Side-chain edits in a minibinder against a bacterial ABM domain-containing protein

The target is an ABM domain-containing protein from bacteria: MKGSFSEVKLFQVKPDKLAKFEALITNVAEAQRQQPGCIDVKYVKRFFTIDGVEAGDPPRELTRIVKCVRYFSYWEFDNKESYGKAVKWFFDTYGKEIQRLLIMPFDIHCGNSIY

The starting minibinder is: GAEERQKAIDKDIDAFNFPLKTPENLEQFIVYYTQYRGLARGIKLSERQVRRARREVRKWVRRNGYKKLINSNYLFFDVAKFVPRLVDRLIQ

A model of the two together, with the target as the first chain:
Amino acid sequence: MKGSFSEVKLFQVKPDKLAKFEALITNVAEAQRQQPGCIDVKYVKRFFTIDGVEAGDPPRELTRIVKCVRYFSYWEFDNKESYGKAVKWFFDTYGKEIQRLLIMPFDIHCGNSIY
Amino acid sequence: GAEERQKAIDKDIDAFNFPLKTPENLEQFIVYYTQYRGLARGIKLSERQVRRARREVRKWVRRNGYKKLINSNYLFFDVAKFVPRLVDRLIQ
Repeated sequence: MKGSFSEVKLFQVKPDKLAKFEALITNVAEAQRQQPGCIDVKYVKRFFTIDGVEAGDPPRELTRIVKCVRYFSYWEFDNKESYGKAVKWFFDTYGKEIQRLLIMPFDIHCGNSIY
Repeated sequence: GAEERQKAIDKDIDAFNFPLKTPENLEQFIVYYTQYRGLARGIKLSERQVRRARREVRKWVRRNGYKKLINSNYLFFDVAKFVPRLVDRLIQ
């Protein structure tokens, strides 16, 4: 939605914790959707690449896990104030549990939708 | 060959699975992350800079308290705030 406020978050998940992470985020995403001002929540497993792929062809599936599996979350709010309250709740509620599954800290990007 | 390449991959995975069970483990993790963030900016920290990073990280962990940090829902958030400032100081 144009003018909404969104967060994109990168999770770099330990290779031996994928099943735990995916099970956890099912519950986390549902709770995230319930937060005041939330418009949308989406989690994407980054398991494809365009490296070595011709334009027009579909991306290829990654064949090896080296260090981690990357996931992106998209979390959209009516405004940045609603996001601020929700992200505090997110860390207060799930921060410790999620960070134990990661190889390094979250990569967090925020901005407004222009479309 | 392939066997040696697989062993290197396994060792690299082990290096990323830092246990956080001691103050020293946490310090090693943060120092590693500092080097990672330097590389993301195109900067490979020298051995001297890494030694300085170890000292600065140790001070930061002691100042905040190991048990408080490791039990915090904000550990990774706080590390992600601290480390970029540390990288900036190291490359001055």

Every structure and every effect on binding described here is predicted by computation rather than measured.

What happens when the starting binder takes on Asp12Leu and Phe77Tyr? The modelled interaction gets much stronger, and this variant becomes the parent sequence. Phe77 meets only target Phe91, whereas Tyr77 also reaches Val87 and Ile108, a nonpolar patch suited to an aromatic ring. Position 12 gives up a glancing contact with target Val66. Elsewhere, binder Arg37 gains a salt bridge to target Asp107, and binder Tyr33 a hydrogen bond to the target's Phe106 backbone. This round cannot divide the credit between the edits.

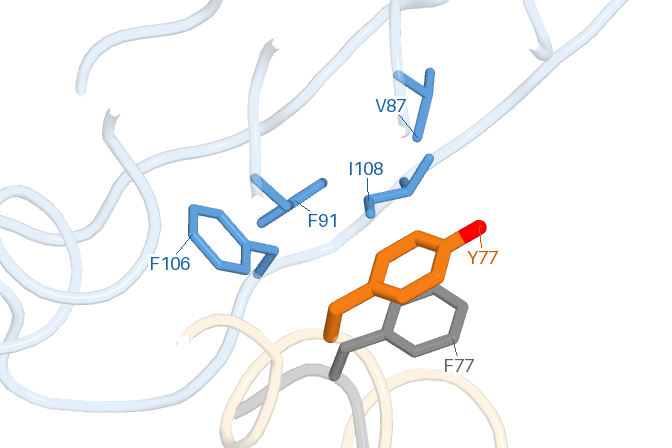
Phe77Tyr beside target Val87, Phe91, Phe106 and Ile108, with the old side chain gray, the new one orange and target residues blue. In every panel, a dashed line is a polar contact in that particular model; some don't hold up in repeat predictions, and the text doesn't count them.

How does the parent sequence respond to Phe16Tyr with Leu75Lys? Predicted binding falls sharply, so neither is kept. In the parent, Phe16 rests against target Ile103 and Met104, while Leu75 grazes target Gln99. Added polarity may be unwelcome at either site, but the variant cannot be placed reliably enough to tell.

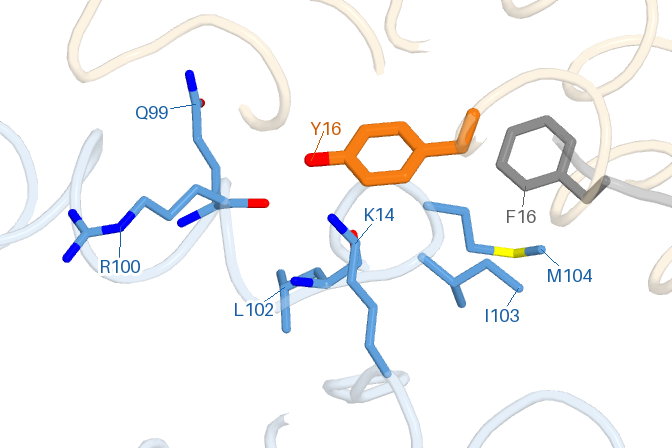
Phe16Tyr, overlaid on the parent's pose, near target Leu102, Ile103 and Met104.

What does Tyr74Asp do on its own? It is predicted to diminish binding greatly and is dropped. From a binder loop, Tyr74 lies against target Phe91 and Asp92, hydrogen bonding to Asp92 and the Lys88 backbone. The variant has no dependable pose, but aspartate removes the ring and would plausibly repel target Asp92.

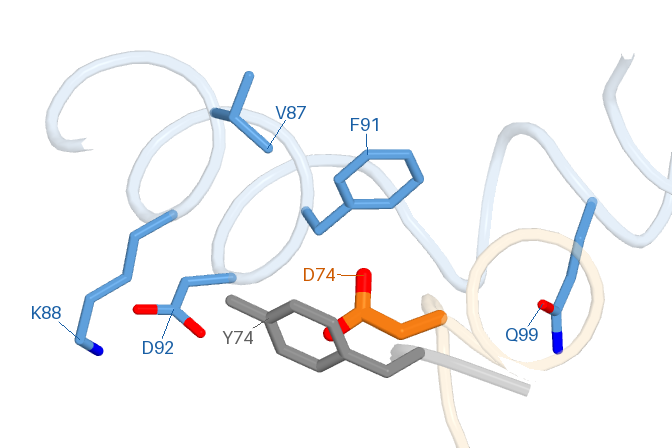
Tyr74Asp, overlaid on the parent's pose, with target Lys88, Phe91 and Asp92.

And Phe16Met, in the binder's first helix? The modelled interaction strengthens, and the edit joins the parent sequence. Methionine keeps the contact with target Met104 but lets go of Ile103. Meanwhile binder Ile13, Asn73 and Leu75 gain packing against target Met104, Asp92 and Gln99, respectively. A flexible side chain may let the surrounding interface settle closer.

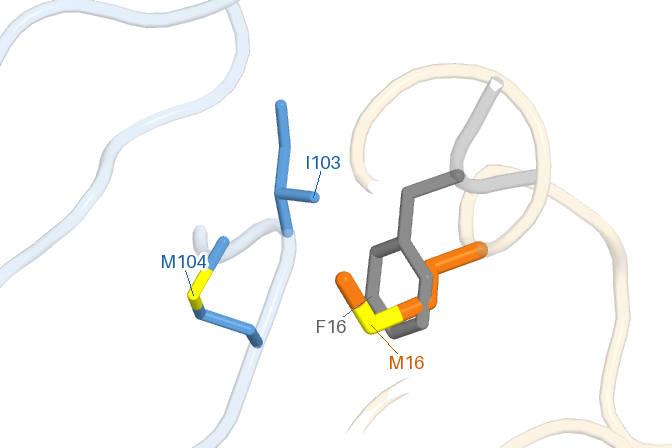
Phe16Met next to target Ile103 and Met104.

Where do Lys21Asp, Phe76Trp and Val79Ile lead? Together they are predicted to boost binding, and all three carry forward. In the fifth helix, Trp76 occupies the same site as phenylalanine, among target Gln99, Leu102, Met104, Pro105 and Phe106. A backbone hydrogen bond to target Gln99 gives way to a bond with the Met104 backbone, which tryptophan's ring NH can supply. Ile79 stays against target Pro105, position 21 has no lasting target contact either way, and binder Met16 eases off target Met104. Tryptophan is a likely contributor, though it is not tested alone.

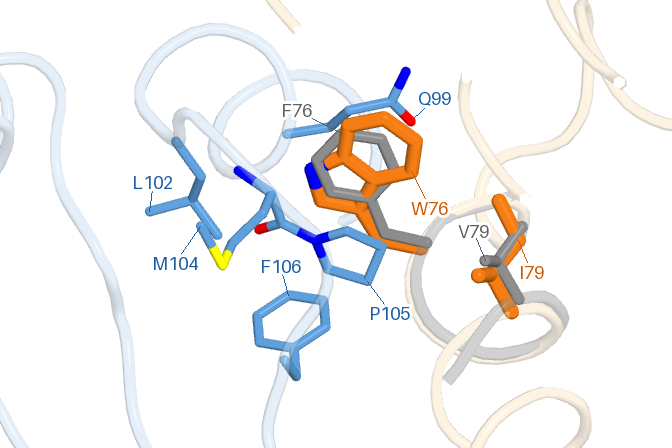
Phe76Trp and Val79Ile among target Gln99, Leu102, Met104, Pro105 and Phe106.

What comes of combining Asp14Asn, Ser72Met and Leu75Phe? The modelled interaction becomes far weaker, and the parent sequence stands. Asparagine lacks the charge for Asp14's salt bridge with target Lys67, and the other edits add bulk near target Lys96 and Gln99. Either could matter, but no trustworthy structure emerges to decide.

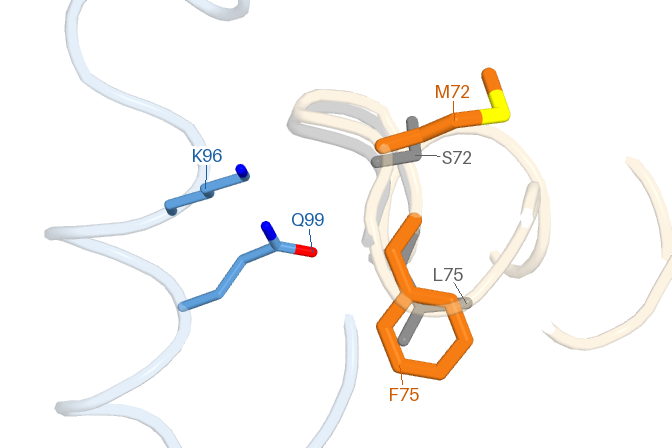
Ser72Met and Leu75Phe beside target Lys96 and Gln99.

Which way does Trp76His move the prediction? Binding is expected to drop steeply, so tryptophan stays. Histidine retains most of the same neighbors but loses both the packing and the hydrogen bond with target Met104. Binder Tyr33 also loses its bond to target Phe106. The smaller, more polar ring probably fills this largely nonpolar site poorly.

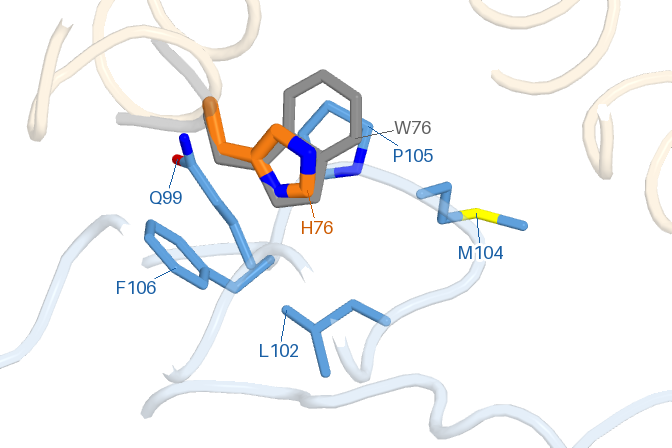
Trp76His amid target Gln99, Leu102, Met104, Pro105 and Phe106.

What follows from Tyr74Gly? Computed binding is much weaker, with no reliable placement, and the edit is set aside. Glycine offers neither a ring for target Phe91 nor a hydroxyl for hydrogen bonding, and it may loosen the loop. Since glycine is uncharged, losing tyrosine explains this round and Tyr74Asp more simply than repulsion does.

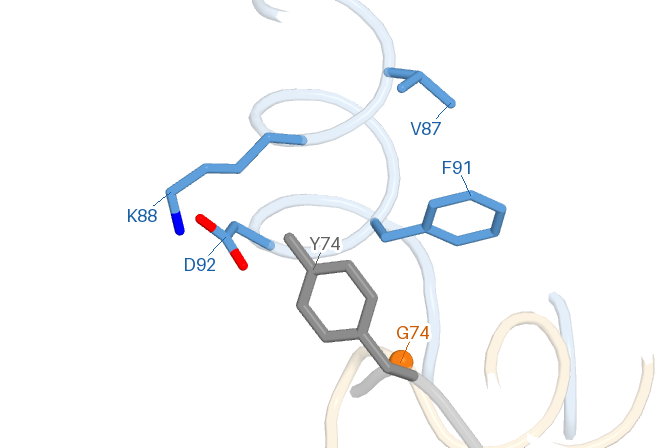
Tyr74Gly with target Val87, Lys88, Phe91 and Asp92.

How does Phe29Tyr fare when paired with Trp76Phe? The pair is predicted to diminish binding and is not retained. Tyr29 keeps its contact with target Pro105 and adds a hydrogen bond to the Ile103 backbone. Phe76 trades the bond to target Met104 for the earlier one to Gln99. This fits a preference for tryptophan, although Tyr29 could carry its own cost.

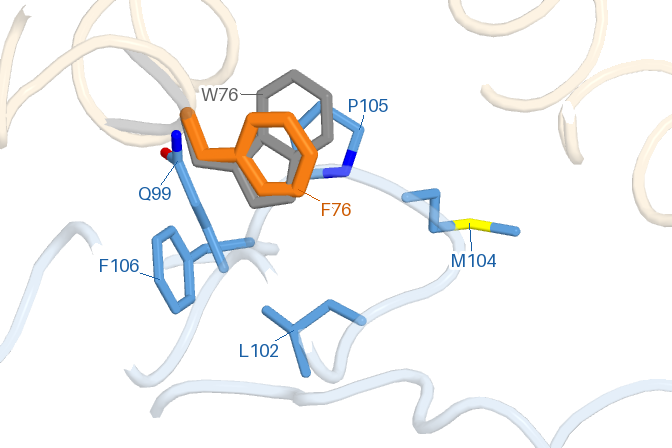
Trp76Phe among target Gln99, Leu102, Met104, Pro105 and Phe106.

What if Tyr77Phe removes just a hydroxyl? The modelled interaction gets weaker, and Tyr77 remains. Both rings touch target Val87, Phe91 and Ile108, so the contacts do not explain the difference. The single edit does, however, isolate a predicted preference for tyrosine here.

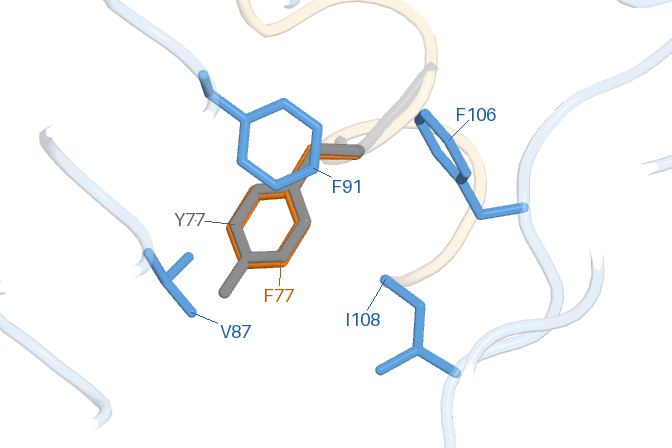
Tyr77Phe facing target Val87, Phe91, Phe106 and Ile108.

Do Asp10Asn, Asp14Glu and Phe29Asn help or hurt? They lower predicted binding, leaving the parent sequence unchanged. Glu14 preserves the salt bridge to target Lys67, but Asn10 loses touch with that lysine and Asn29 leaves target Pro105. Binder Trp76 also loses its hydrogen bond to target Met104. New packing between binder Phe18 and target Pro105 apparently cannot compensate.

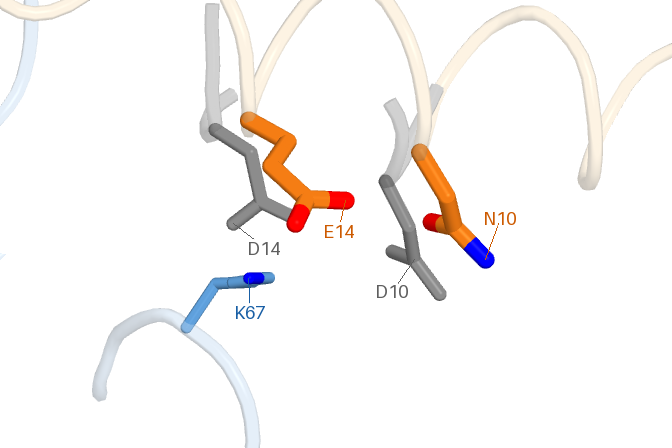
Asp14Glu and Asp10Asn around target Lys67.

What is the effect of Trp76Phe, Tyr77Phe and Val87Leu together? Modelled binding weakens, and none is adopted. Both phenylalanines keep their predecessors' packing partners, though the hydrogen bond from position 76 again shifts from target Met104 to Gln99. The binder's own residue 87 makes no stable target contact in either form. The result agrees with the earlier rounds that restore either phenylalanine.

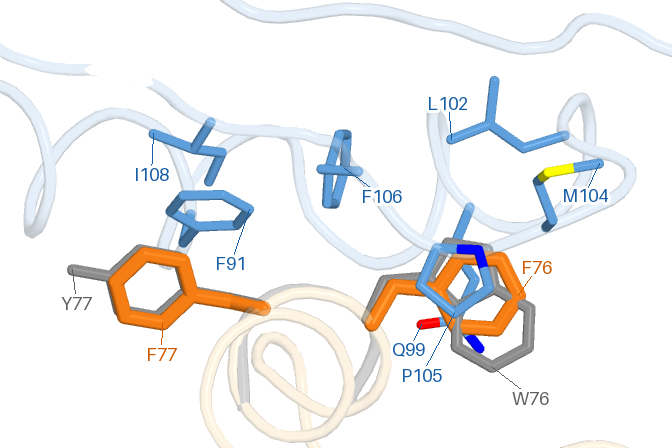
Trp76Phe and Tyr77Phe with target Phe91, Gln99, Met104, Phe106 and Ile108.

How about two lysines, through Asp14Lys and Arg37Lys? These are predicted to diminish binding and are left behind. Lys37 still pairs with target Asp107, but reversing the charge at position 14 breaks the salt bridge with target Lys67. Binder Tyr33 and Ala80 also lose their contacts with target Phe106. The reversal seems the likelier cause, though the edits are not separated.

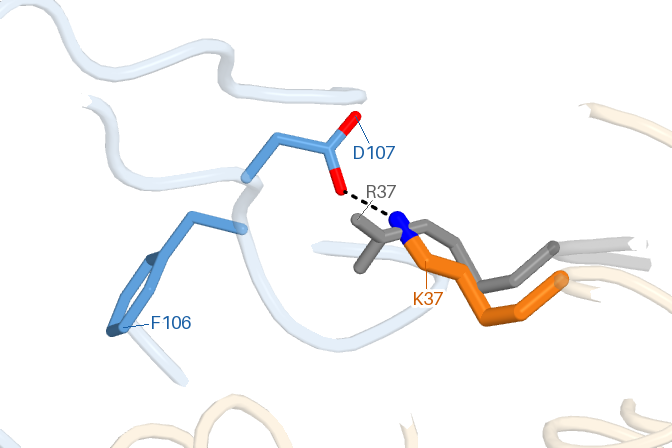
Arg37Lys near target Phe106 and Asp107.

What do Met16Ile, Tyr33Arg and Tyr74Ser bring? The computed interaction is far weaker, and the parent sequence holds. Met16 only brushes target Met104, but Tyr33 covers target Met104 and Pro105, and Tyr74 lies on target Phe91. The variant's pose is uncertain; judging from the single edits at position 74, losing that tyrosine could be enough.

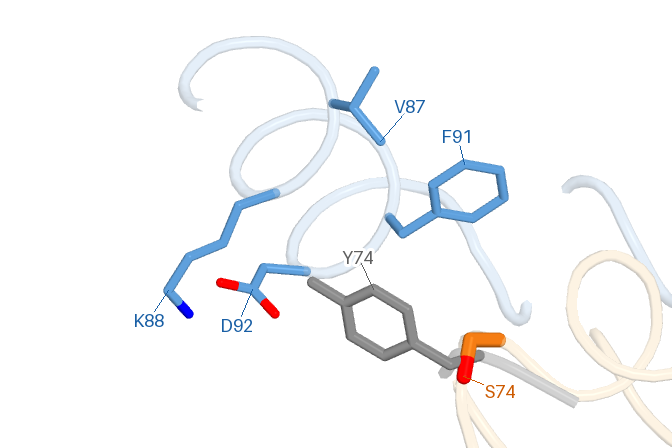
Tyr74Ser, overlaid on the parent's pose, beside target Lys88, Phe91 and Asp92.

How do the larger side chains of Ile13Tyr and Asn73Arg perform? Predicted binding declines, so both are discarded. Tyr13 keeps isoleucine's contacts with target Lys67 and Met104, reaches Ile103, and hydrogen bonds to Gln12 and Arg70. Arg73 adds packing against target Asp92 and Lys96. Yet binder Trp76 loses its bond to target Met104, so the additions may come at the expense of the existing fit.

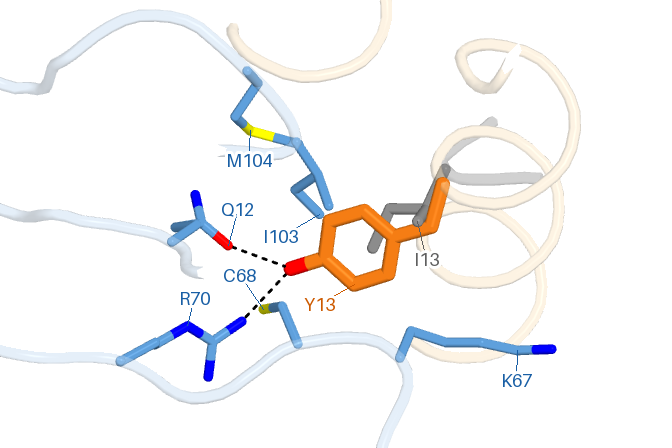
Ile13Tyr among target Gln12, Lys67, Arg70, Ile103 and Met104.

What results from Tyr33Phe, Tyr36Asn and Asn73Lys? The modelled interaction weakens greatly, and the set is dropped. In the parent's second helix, both tyrosines lean on target Met104, with Tyr33 bonding to the target's Phe106 backbone and Tyr36 to target Gln12. The edits remove both hydroxyls and put a positive charge near target Lys96. Without a credible pose, the cause remains open.

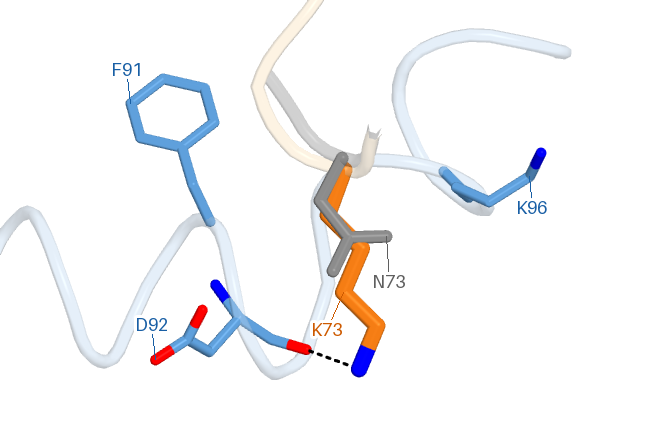
Asn73Lys alongside target Phe91, Asp92 and Lys96.

Where do Ser72Gln, Tyr74His and Trp76Leu leave the design? Expected binding is much lower, and the parent sequence is retained. His74 still meets target Phe91 but lacks tyrosine's hydrogen bonds to target Lys88 and Asp92. Leu76 loses hold of target Met104, while position 72 stays peripheral. Shrinking both aromatic residues probably accounts for the decline.

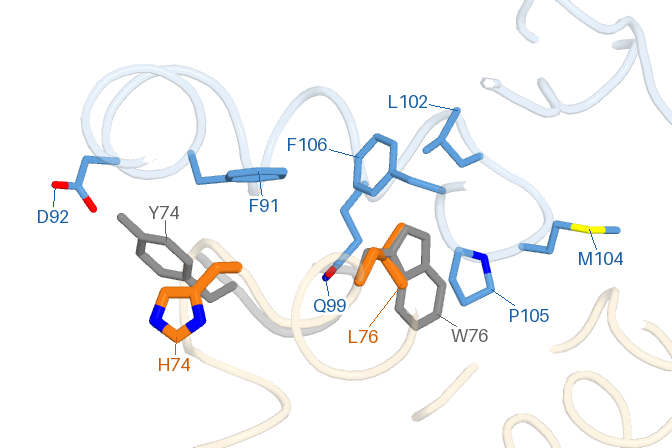
Trp76Leu and Tyr74His with target Phe91, Asp92, Gln99, Met104 and Phe106.

And if Ser72Leu accompanies Trp76Met? The pair is predicted to diminish binding severely and goes no further. Ser72 only skims target Lys96 and Gln99, whereas Trp76 nestles against the target loop around Met104. No convincing complex emerges, but methionine has neither tryptophan's broad face nor its NH, which suggests one explanation.

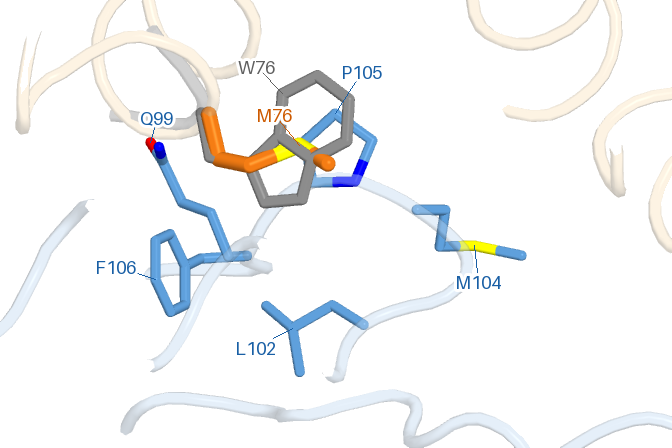
Trp76Met amid target Gln99, Leu102, Met104, Pro105 and Phe106.

What happens with Ser72Asn, Tyr77Val and Ala80Phe? The modelled interaction gets far weaker, and none is kept. Position 72 is marginal in the parent, but valine may be too short for Tyr77's patch of target Val87, Phe91 and Ile108. Phenylalanine may also crowd target Phe106 where Ala80 fits. Both ideas are tentative, since the variant has no well-defined placement.

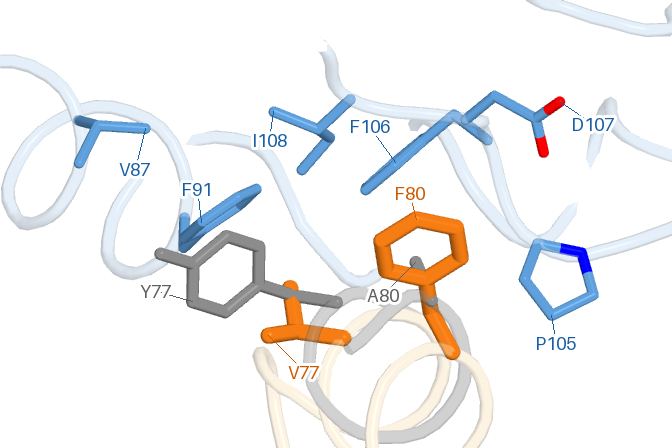
Tyr77Val and Ala80Phe near target Val87, Phe91, Phe106 and Ile108.

The best design overall carries Asp12Leu, Phe16Met, Lys21Asp, Phe76Trp, Phe77Tyr and Val79Ile. It has a confidently modelled interface and is predicted to bind much more strongly than the start.

Its sequence is: GAEERQKAIDKLIDAMNFPLDTPENLEQFIVYYTQYRGLARGIKLSERQVRRARREVRKWVRRNGYKKLINSNYLWYDIAKFVPRLVDRLIQ

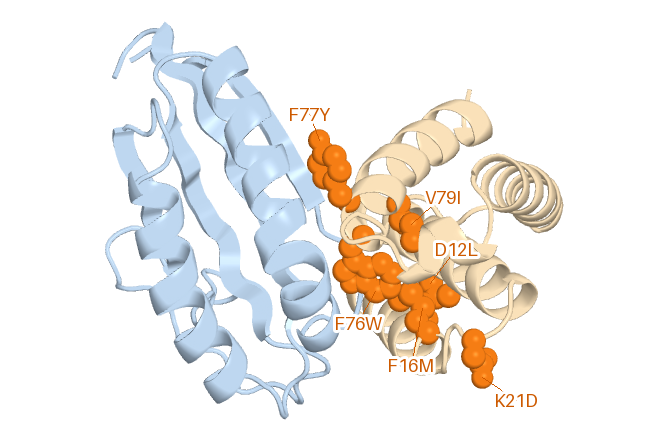
The final complex, with the target pale blue, the binder pale orange and side chains that differ from the start as orange spheres.

What, then, does this target want from a binder? The predictions favor a cluster of aromatic residues: Tyr74 against target Phe91 with hydrogen bonds to Lys88 and Asp92, Trp76 against target Gln99 and the loop from Leu102 to Phe106, and Tyr77 over target Val87, Phe91 and Ile108. Single edits support each choice, as well as methionine over phenylalanine at binder position 16.

Around that cluster, the favored design covers target Met104 and Pro105 with nonpolar and aromatic side chains from Ile13, Phe29, Tyr33, Tyr36 and Ile79, and sets small Ala80 against target Phe106. It also matches charges, with binder Asp14 facing target Lys67 and binder Arg37 facing target Asp107. These preferences are less certain, because they rest on contacts and combined edits.

The predictions argue against shrinking positions 74 or 76, removing the hydroxyl at 77, and probably giving up the negative charge at 14. They also caution against judging an edit by its added contacts alone, since a variant can touch more of the target and still be predicted to bind less well.